A tyrosine stands almost at the tail of our target, on its last strand, where its ring offers a surface to pack against and its hydroxyl a hydrogen-bond partner. The target is a YraN family protein from a Cloacimonadota bacterium, possibly just one domain of it, and the binder is an antibody Fv. Every structure and outcome here is a computed prediction, untested by experiment.

Target: MINTVAKGTRKEKACADELEERGYITRKSIRVKYQKVDFFGFDVMALAKDGSHMLFVQVKSNRCDMKTRDAIKKLKLPPSIKKEIWIWKDRKYFIKEYYS

Starting binder: VH: EVQLQESGPSLVKPSQTLSLTCSVTGDSVTSGEWSWIRKFPGNKLEYMGYINAFGDTLYHPSLKSRISITRDTSKNQYYLQLNSVTTEDTATYYCASINQNVWGAGTTVTVSS VL: DIVLTQSPATLSVTPGDSVSLSCRASQSIFNNLHWYQQKSHESPRLLIKYAKKRESGIPSRFSGSGSGTDFTLSINSVETEDFGMYFCQQDYPESWTFGGGTKLEIK

Computed backbone of the complex, before any changes:
Amino acid sequence: MINTVAKGTRKEKACADELEERGYITRKSIRVKYQKVDFFGFDVMALAKDGSHMLFVQVKSNRCDMKTRDAIKKLKLPPSIKKEIWIWKDRKYFIKEYYS
Amino acid sequence: EVQLQESGPSLVKPSQTLSLTCSVTGDSVTSGEWSWIRKFPGNKLEYMGYINAFGDTLYHPSLKSRISITRDTSKNQYYLQLNSVTTEDTATYYCASINQNVWGAGTTVTVSS
Amino acid sequence: DIVLTQSPATLSVTPGDSVSLSCRASQSIFNNLHWYQQKSHESPRLLIKYAKKRESGIPSRFSGSGSGTDFTLSINSVETEDFGMYFCQQDYPESWTFGGGTKLEIK
């Protein structure tokens, strides 16, 4: 395991860890050398281990504005890719919003 | 620690509006997701809907035409309004924060003439 | 809407028996299945989240299994405080529904 995990936020790690415990394989958006690698603007991508679906998750601290919600709602993805916003509250728990 | 307490009338007449209050202590109503759930006679549970930290709501489709969930941040409360009630709305009503695993004690409402 | 069907409706057992309670979803809900206990005059108590993760403070005699459409709550060596109603609940994806419940009662 790499102790030098990119300086992504604790909230992105917490999101990925929770999803992995629930049976997902996750990848986080990171900066690799001089480039940012992301998933259509989402912070965490999760593949269900049974292959049935994927989650694209945007992770926010304490709040999420309506402009962000509207943009995610309008983004058209295949039905097997679910869109979610996870809001990290007080570094203790997530408030989760589901978009299809 | 977070605590929730329901309050409101125990008797409502058919066709009237059922209005309930949930008082939140130990956390701000703007920092969580706050739900209403009811249990019918016969022990059936129904998830009615929620209001999130940003004031957005989601309602059970069967209730969408008559339900409203709102909040008052200065009082640290959130509310249920259910319009045009019938005897089939007789139930014990719970406020809850599901993701924090916190439930109120419940309040029984009877709809009867 | 996703329908959760619990069986049996009533399960009569003697303390010390081991039991399994079934919850079947009308379509796949992945692992988004949670188990609650409700005793008379109490609010629901979360036992198991995401099919198999025991909530803090819940005795180890409770366990959950399954994914997709078929889920099971197991109670090894039922104790007298375990009698009451058991509900499954799903939250996948934007629909929250409860099963009809299983009553666990003393034989």

Numbering runs sequentially along each chain. Binder residues are marked heavy or light, and all others belong to the target.

That tyrosine is Tyr98, and light Glu94 initially rests against it. The heavy chain meets Tyr93 and Ile95 on the same strand, while the light chain also reaches helical Glu21 and Arg22 and a patch around Tyr24 and His53. Each variant is built on, and compared with, the best design so far, called the parent.

## Variant 1: light 92 and 93

With light Tyr92Leu and Pro93Trp, the complex is predicted to be about as tightly bound. Both original CDR-L3 residues only graze the target, whereas the leucine packs against His53 and the tryptophan against Lys82. The extra contact brings no evident gain, so the parent stays.

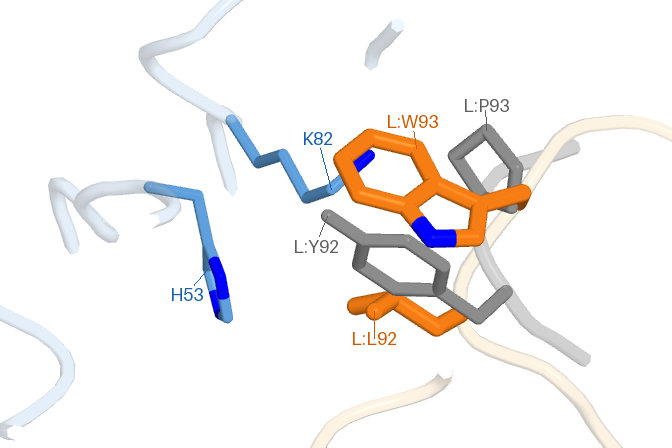
Light Tyr92Leu and Pro93Trp near His53 and Lys82, with old side chains gray, new ones orange and target residues blue. Dashes in these pictures mark polar contacts in a single prediction; the description keeps to bonds found in a majority of the models.

## Variant 2: heavy 33 and 56

Heavy Glu33Pro and Asp56Tyr weaken predicted binding. In the parent, the CDR-H1 glutamate lies against Ile95, and the CDR-H2 aspartate sits near the like-charged Glu97. Removing that repulsion looks reasonable, but the variant has no reliable pose, so contacts cannot explain the loss. Neither mutation is kept.

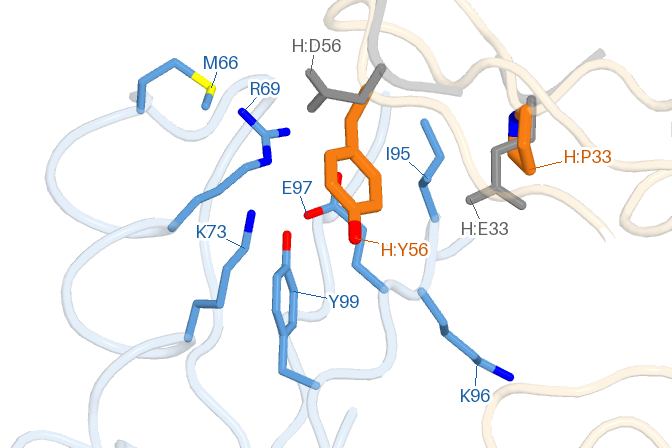
Heavy Glu33Pro and Asp56Tyr with Lys73, Ile95 and Glu97.

## Variant 3: light 94 and 96

The prediction places light Glu94Tyr with Trp96His far above the parent. Where the CDR-L3 glutamate touched Tyr98, the tyrosine packs against Lys82, Glu84 and Tyr98 and hydrogen bonds to Glu84. A ring with a hydroxyl plausibly suits this partly charged surface better than another acid. Light 96 makes no lasting contact in either form.

The pose also shifts: the backbone of heavy Gly32 now bonds to Glu97, and heavy Glu33 to the backbone of Tyr98. The credit belongs to the pair, and both carry forward.

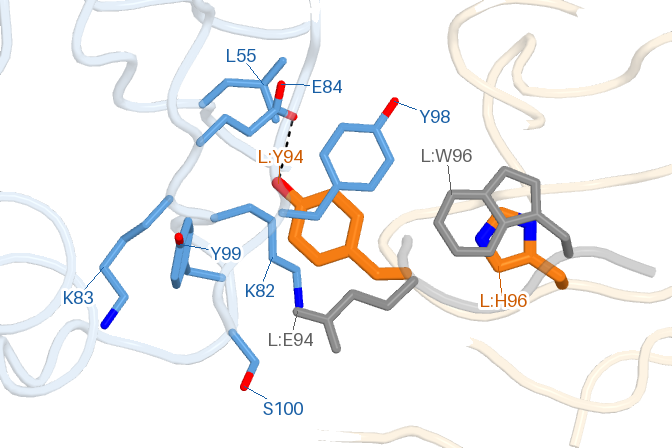
Light Glu94Tyr and Trp96His with Lys82, Glu84 and Tyr98.

## Variant 4: light 31

With light Asn31Arg, the modelled complex seems more tightly bound. The CDR-L1 asparagine bonded to the backbone of Arg22. The arginine bonds to the backbone of Glu21 instead and lies along Arg22, so its length probably lets it combine hydrogen bonding with packing. This becomes the parent.

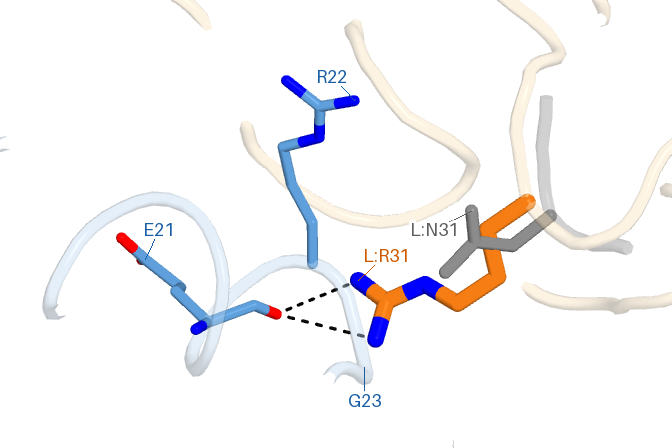
Light Asn31Arg beside Glu21, Arg22 and Gly23.

## Variant 5: heavy 32 and light 31

Heavy Gly32Arg and light Arg31Gly sharply reduce predicted binding. Heavy 32 loses its backbone bond to Glu97, and its new arginine finds no steady partner. The light-chain glycine merely brushes Glu21, giving up the previous bond and packing. Either loss could matter, and both mutations are dropped.

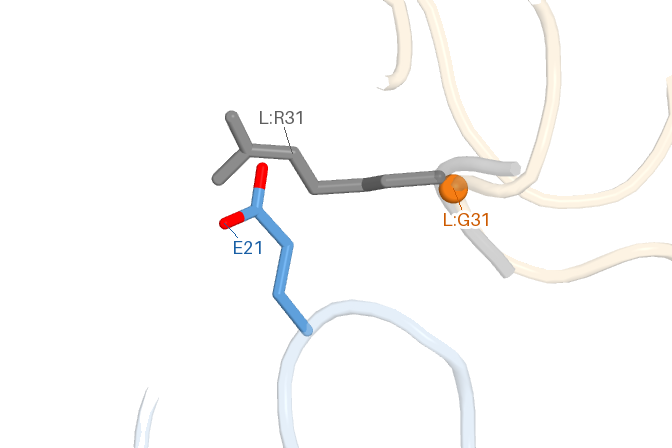
Light Arg31Gly near Glu21.

## Variant 6: light 30

Light Phe30Leu ranks below the parent in the prediction. The CDR-L1 phenylalanine covers Gly23, Tyr24, Ala48, Asp50 and His53. Leucine keeps most of that patch but misses His53, and the distant bonds from heavy Gly32 and Glu33 disappear too. The broader ring may seat the binder better, and it stays.

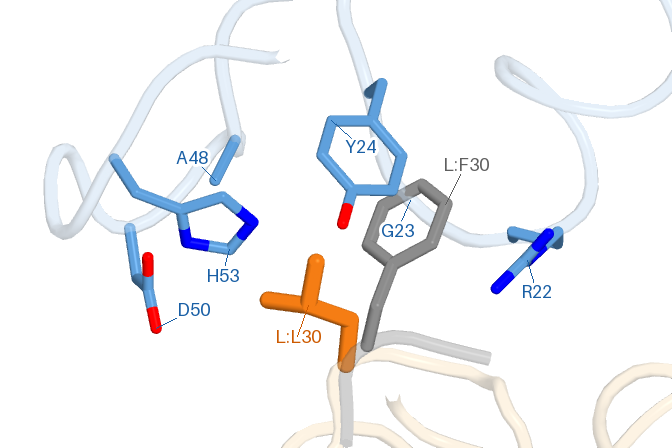
Light Phe30Leu against Gly23, Tyr24, Ala48, Asp50 and His53.

## Variant 7: heavy 53

With heavy Ala53Pro, the complex is expected to be far more loosely bound. This CDR-H2 position trades contact with Arg69 for Ile95, while the bonds from heavy Gly32, heavy Glu33 and light Tyr94 vanish. Proline's constrained backbone may reshape the loop and disturb the wider fit. Alanine is retained.

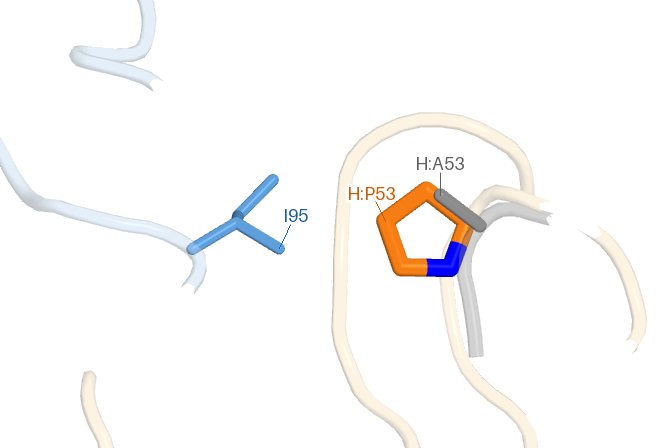
Heavy Ala53Pro near Ile95.

## Variant 8: heavy 32

Heavy Gly32Ala causes a large fall in predicted binding. The backbone bond to Glu97 is lost, the alanine only skims Tyr93 and Ile95, and the pose moves. Arginine here also lost that bond, suggesting that this spot needs glycine's small size or backbone freedom. The parent stands.

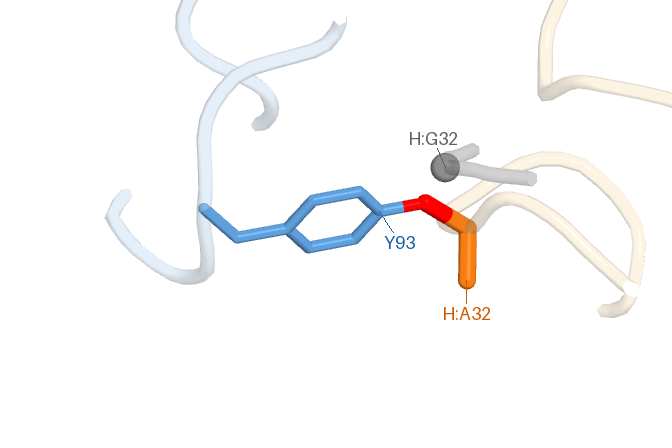
Heavy Gly32Ala near Tyr93.

## Variant 9: heavy 52 and 54

The prediction puts heavy Asn52Met with Phe54His above the parent. The asparagine had no steady contact, but methionine reaches Glu97 and Tyr98. The phenylalanine lay against Met66, Arg69, Asp70, Lys73 and Tyr99; histidine keeps Tyr99 and bonds to the backbone of Tyr98, which heavy Glu33 releases.

Elsewhere, light Tyr92 gains a bond to His53. A closer CDR-H2 grip on the last strand may explain the improvement, though the two mutations cannot be separated. Both are kept.

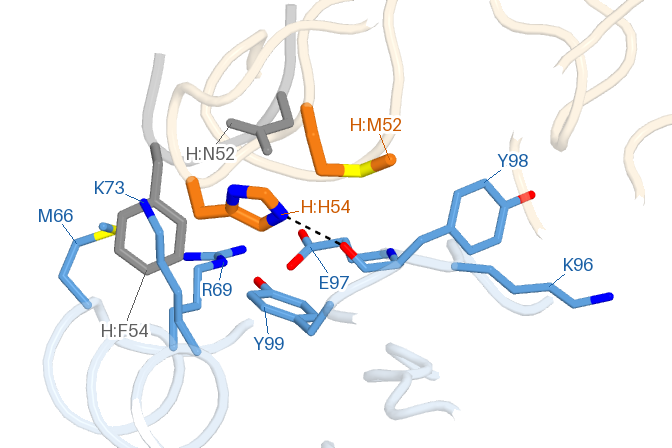
Heavy Asn52Met and Phe54His with Arg69, Glu97, Tyr98 and Tyr99.

## Variant 10: heavy 98 and light 30

With heavy Ile98Gln and light Phe30Leu, predicted binding is about unchanged. Heavy 98, in CDR-H3, has no lasting contact either way, and the leucine again misses His53. Heavy Gly32 loses its bond, while heavy Ser31 and Glu33 gain bonds to Lys89 and the Lys96 backbone.

Those may compensate, but the contacts leave it unclear why leucine is tolerated this time. The parent is unchanged.

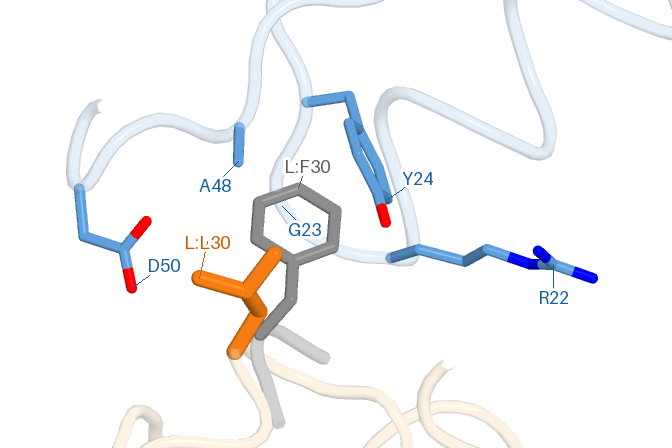
Light Phe30Leu against Gly23, Tyr24, Ala48 and Asp50.

## Variant 11: heavy 54 and light 92

Heavy His54Ser and light Tyr92Leu lower predicted binding. Serine gives up Tyr98 and Tyr99 for contact with Arg69 and a backbone bond to Glu97. Leucine loses the tyrosine's packing and bond with His53, and hardly reaches Tyr24.

That leucine was tolerated in variant 1, before the His53 bond existed, so its cost may depend on context, or the serine may be responsible. Neither is adopted.

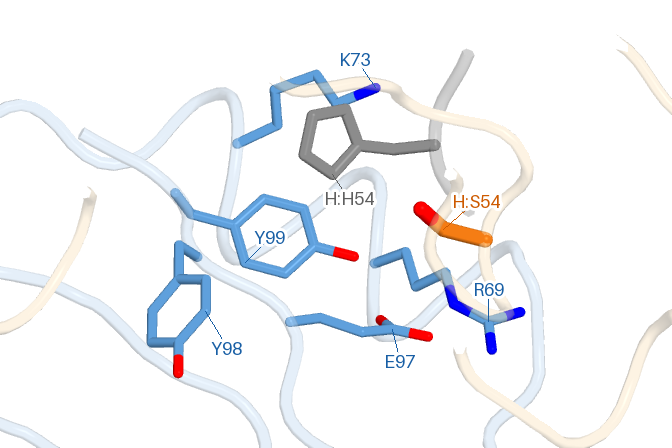
Heavy His54Ser with Arg69, Glu97, Tyr98 and Tyr99.

## Variant 12: heavy 99 and light 92

Heavy Asn99Val with light Tyr92Asn falls below the parent in the prediction. The CDR-H3 asparagine bonded to Tyr98 and the backbone of Lys96. Valine's side chain cannot do this, and rests on Tyr93 as the pose shifts. Light Asn92 loses His53, perhaps for lack of reach. Both are discarded.

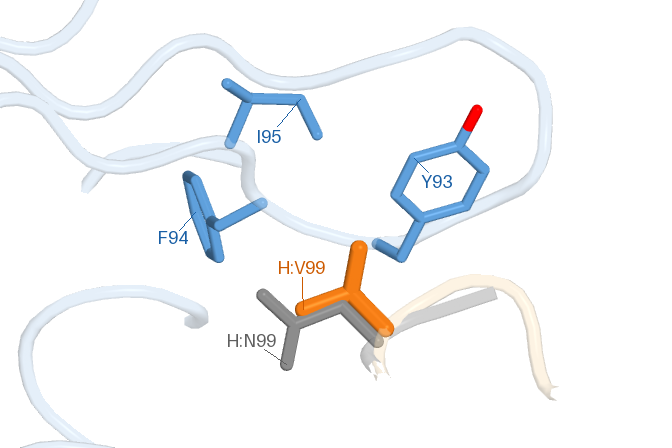
Heavy Asn99Val near Tyr93, Phe94 and Ile95.

## Variant 13: light 93 and 94

With light Pro93Lys and Tyr94Gly, the modelled complex seems much more loosely bound. The proline packed against Lys82, where lysine now brings a like charge. Glycine gives up the Glu84 bond and nearly all the tyrosine's packing. The pose shifts, and heavy Met52 loses its contacts. Repulsion and lost packing may both contribute, and the parent stays.

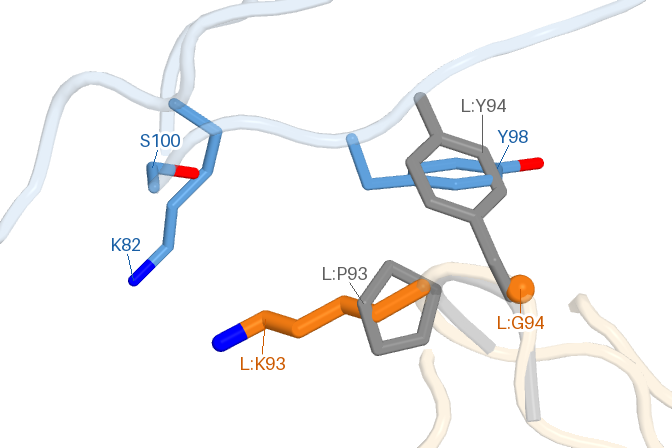
Light Pro93Lys and Tyr94Gly with Lys82, Tyr98 and Ser100.

## Variant 14: heavy 54 and light 50

Heavy His54Pro and light Tyr50Asp weaken predicted binding. Proline still touches Tyr99 but cannot donate a bond to the Tyr98 backbone. In CDR-L2, aspartate replaces the tyrosine's hydrogen bond to Arg22 with a salt bridge, while light Arg31 and Tyr92 lose their bonds. The new charge pair apparently cannot cover these losses, so neither mutation is kept.

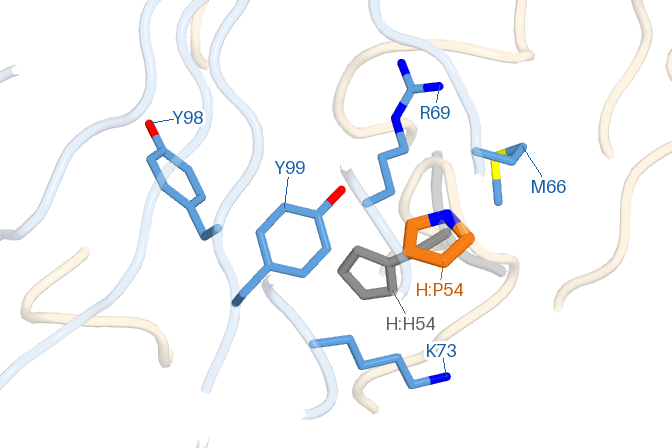
Heavy His54Pro near Tyr98 and Tyr99.

## Variant 15: heavy 100

The prediction puts heavy Gln100Ile roughly level with the parent. The CDR-H3 glutamine packs against Ile95, and isoleucine adds Tyr93. A greasier side chain seems acceptable here without being an advantage, so glutamine remains.

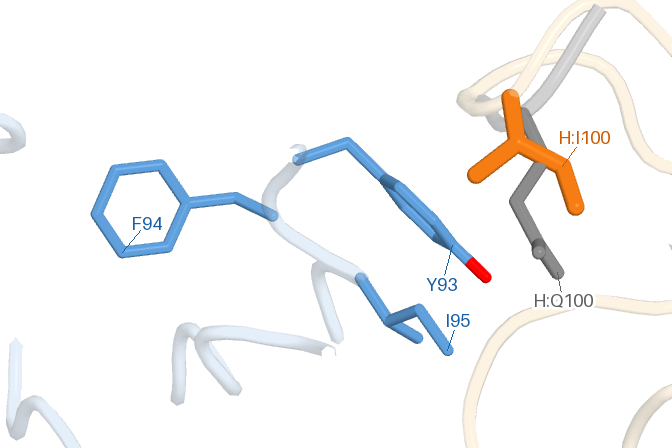
Heavy Gln100Ile beside Tyr93, Phe94 and Ile95.

## What the predictions favor

The best design is variant 9, carrying heavy Asn52Met and Phe54His with light Asn31Arg, Glu94Tyr and Trp96His. It is predicted to bind far better than the start, with a confidently modelled interface.

Final binder: VH: EVQLQESGPSLVKPSQTLSLTCSVTGDSVTSGEWSWIRKFPGNKLEYMGYIMAHGDTLYHPSLKSRISITRDTSKNQYYLQLNSVTTEDTATYYCASINQNVWGAGTTVTVSS VL: DIVLTQSPATLSVTPGDSVSLSCRASQSIFRNLHWYQQKSHESPRLLIKYAKKRESGIPSRFSGSGSGTDFTLSINSVETEDFGMYFCQQDYPYSHTFGGGTKLEIK

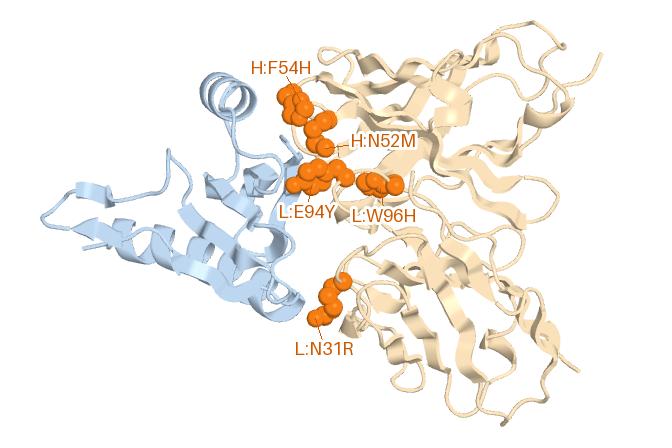
The final complex, with the target pale blue, the binder pale orange and side chains that differ from the start as orange spheres.

The predictions favor a binder that grips the last strand from Lys96 to Tyr99. That means glycine at heavy 32, alanine rather than proline at heavy 53, and a long, flexible side chain at heavy 52. Hydrogen-bonding side chains at heavy 54 and 99 hold the strand's backbone, with salt bridges from heavy Asp27 to Lys89 and heavy Asp56 to Lys73 on the flanks.

On the light chain, they favor tyrosine at 94 among Lys82, Glu84 and Tyr98, tyrosine at 92 against His53 and, less firmly, phenylalanine at 30. Light Arg31, Tyr50 and Lys53 suit Glu21 and Arg22. Many of these preferences come from paired mutations and remain tentative.

The clearest things to avoid are a side chain at heavy 32 and proline at heavy 53. Positive charge beside Lys82 and stripping the ring from light 94 also look unfavorable, and extra hydrophobic contact alone is no assurance of better predicted binding.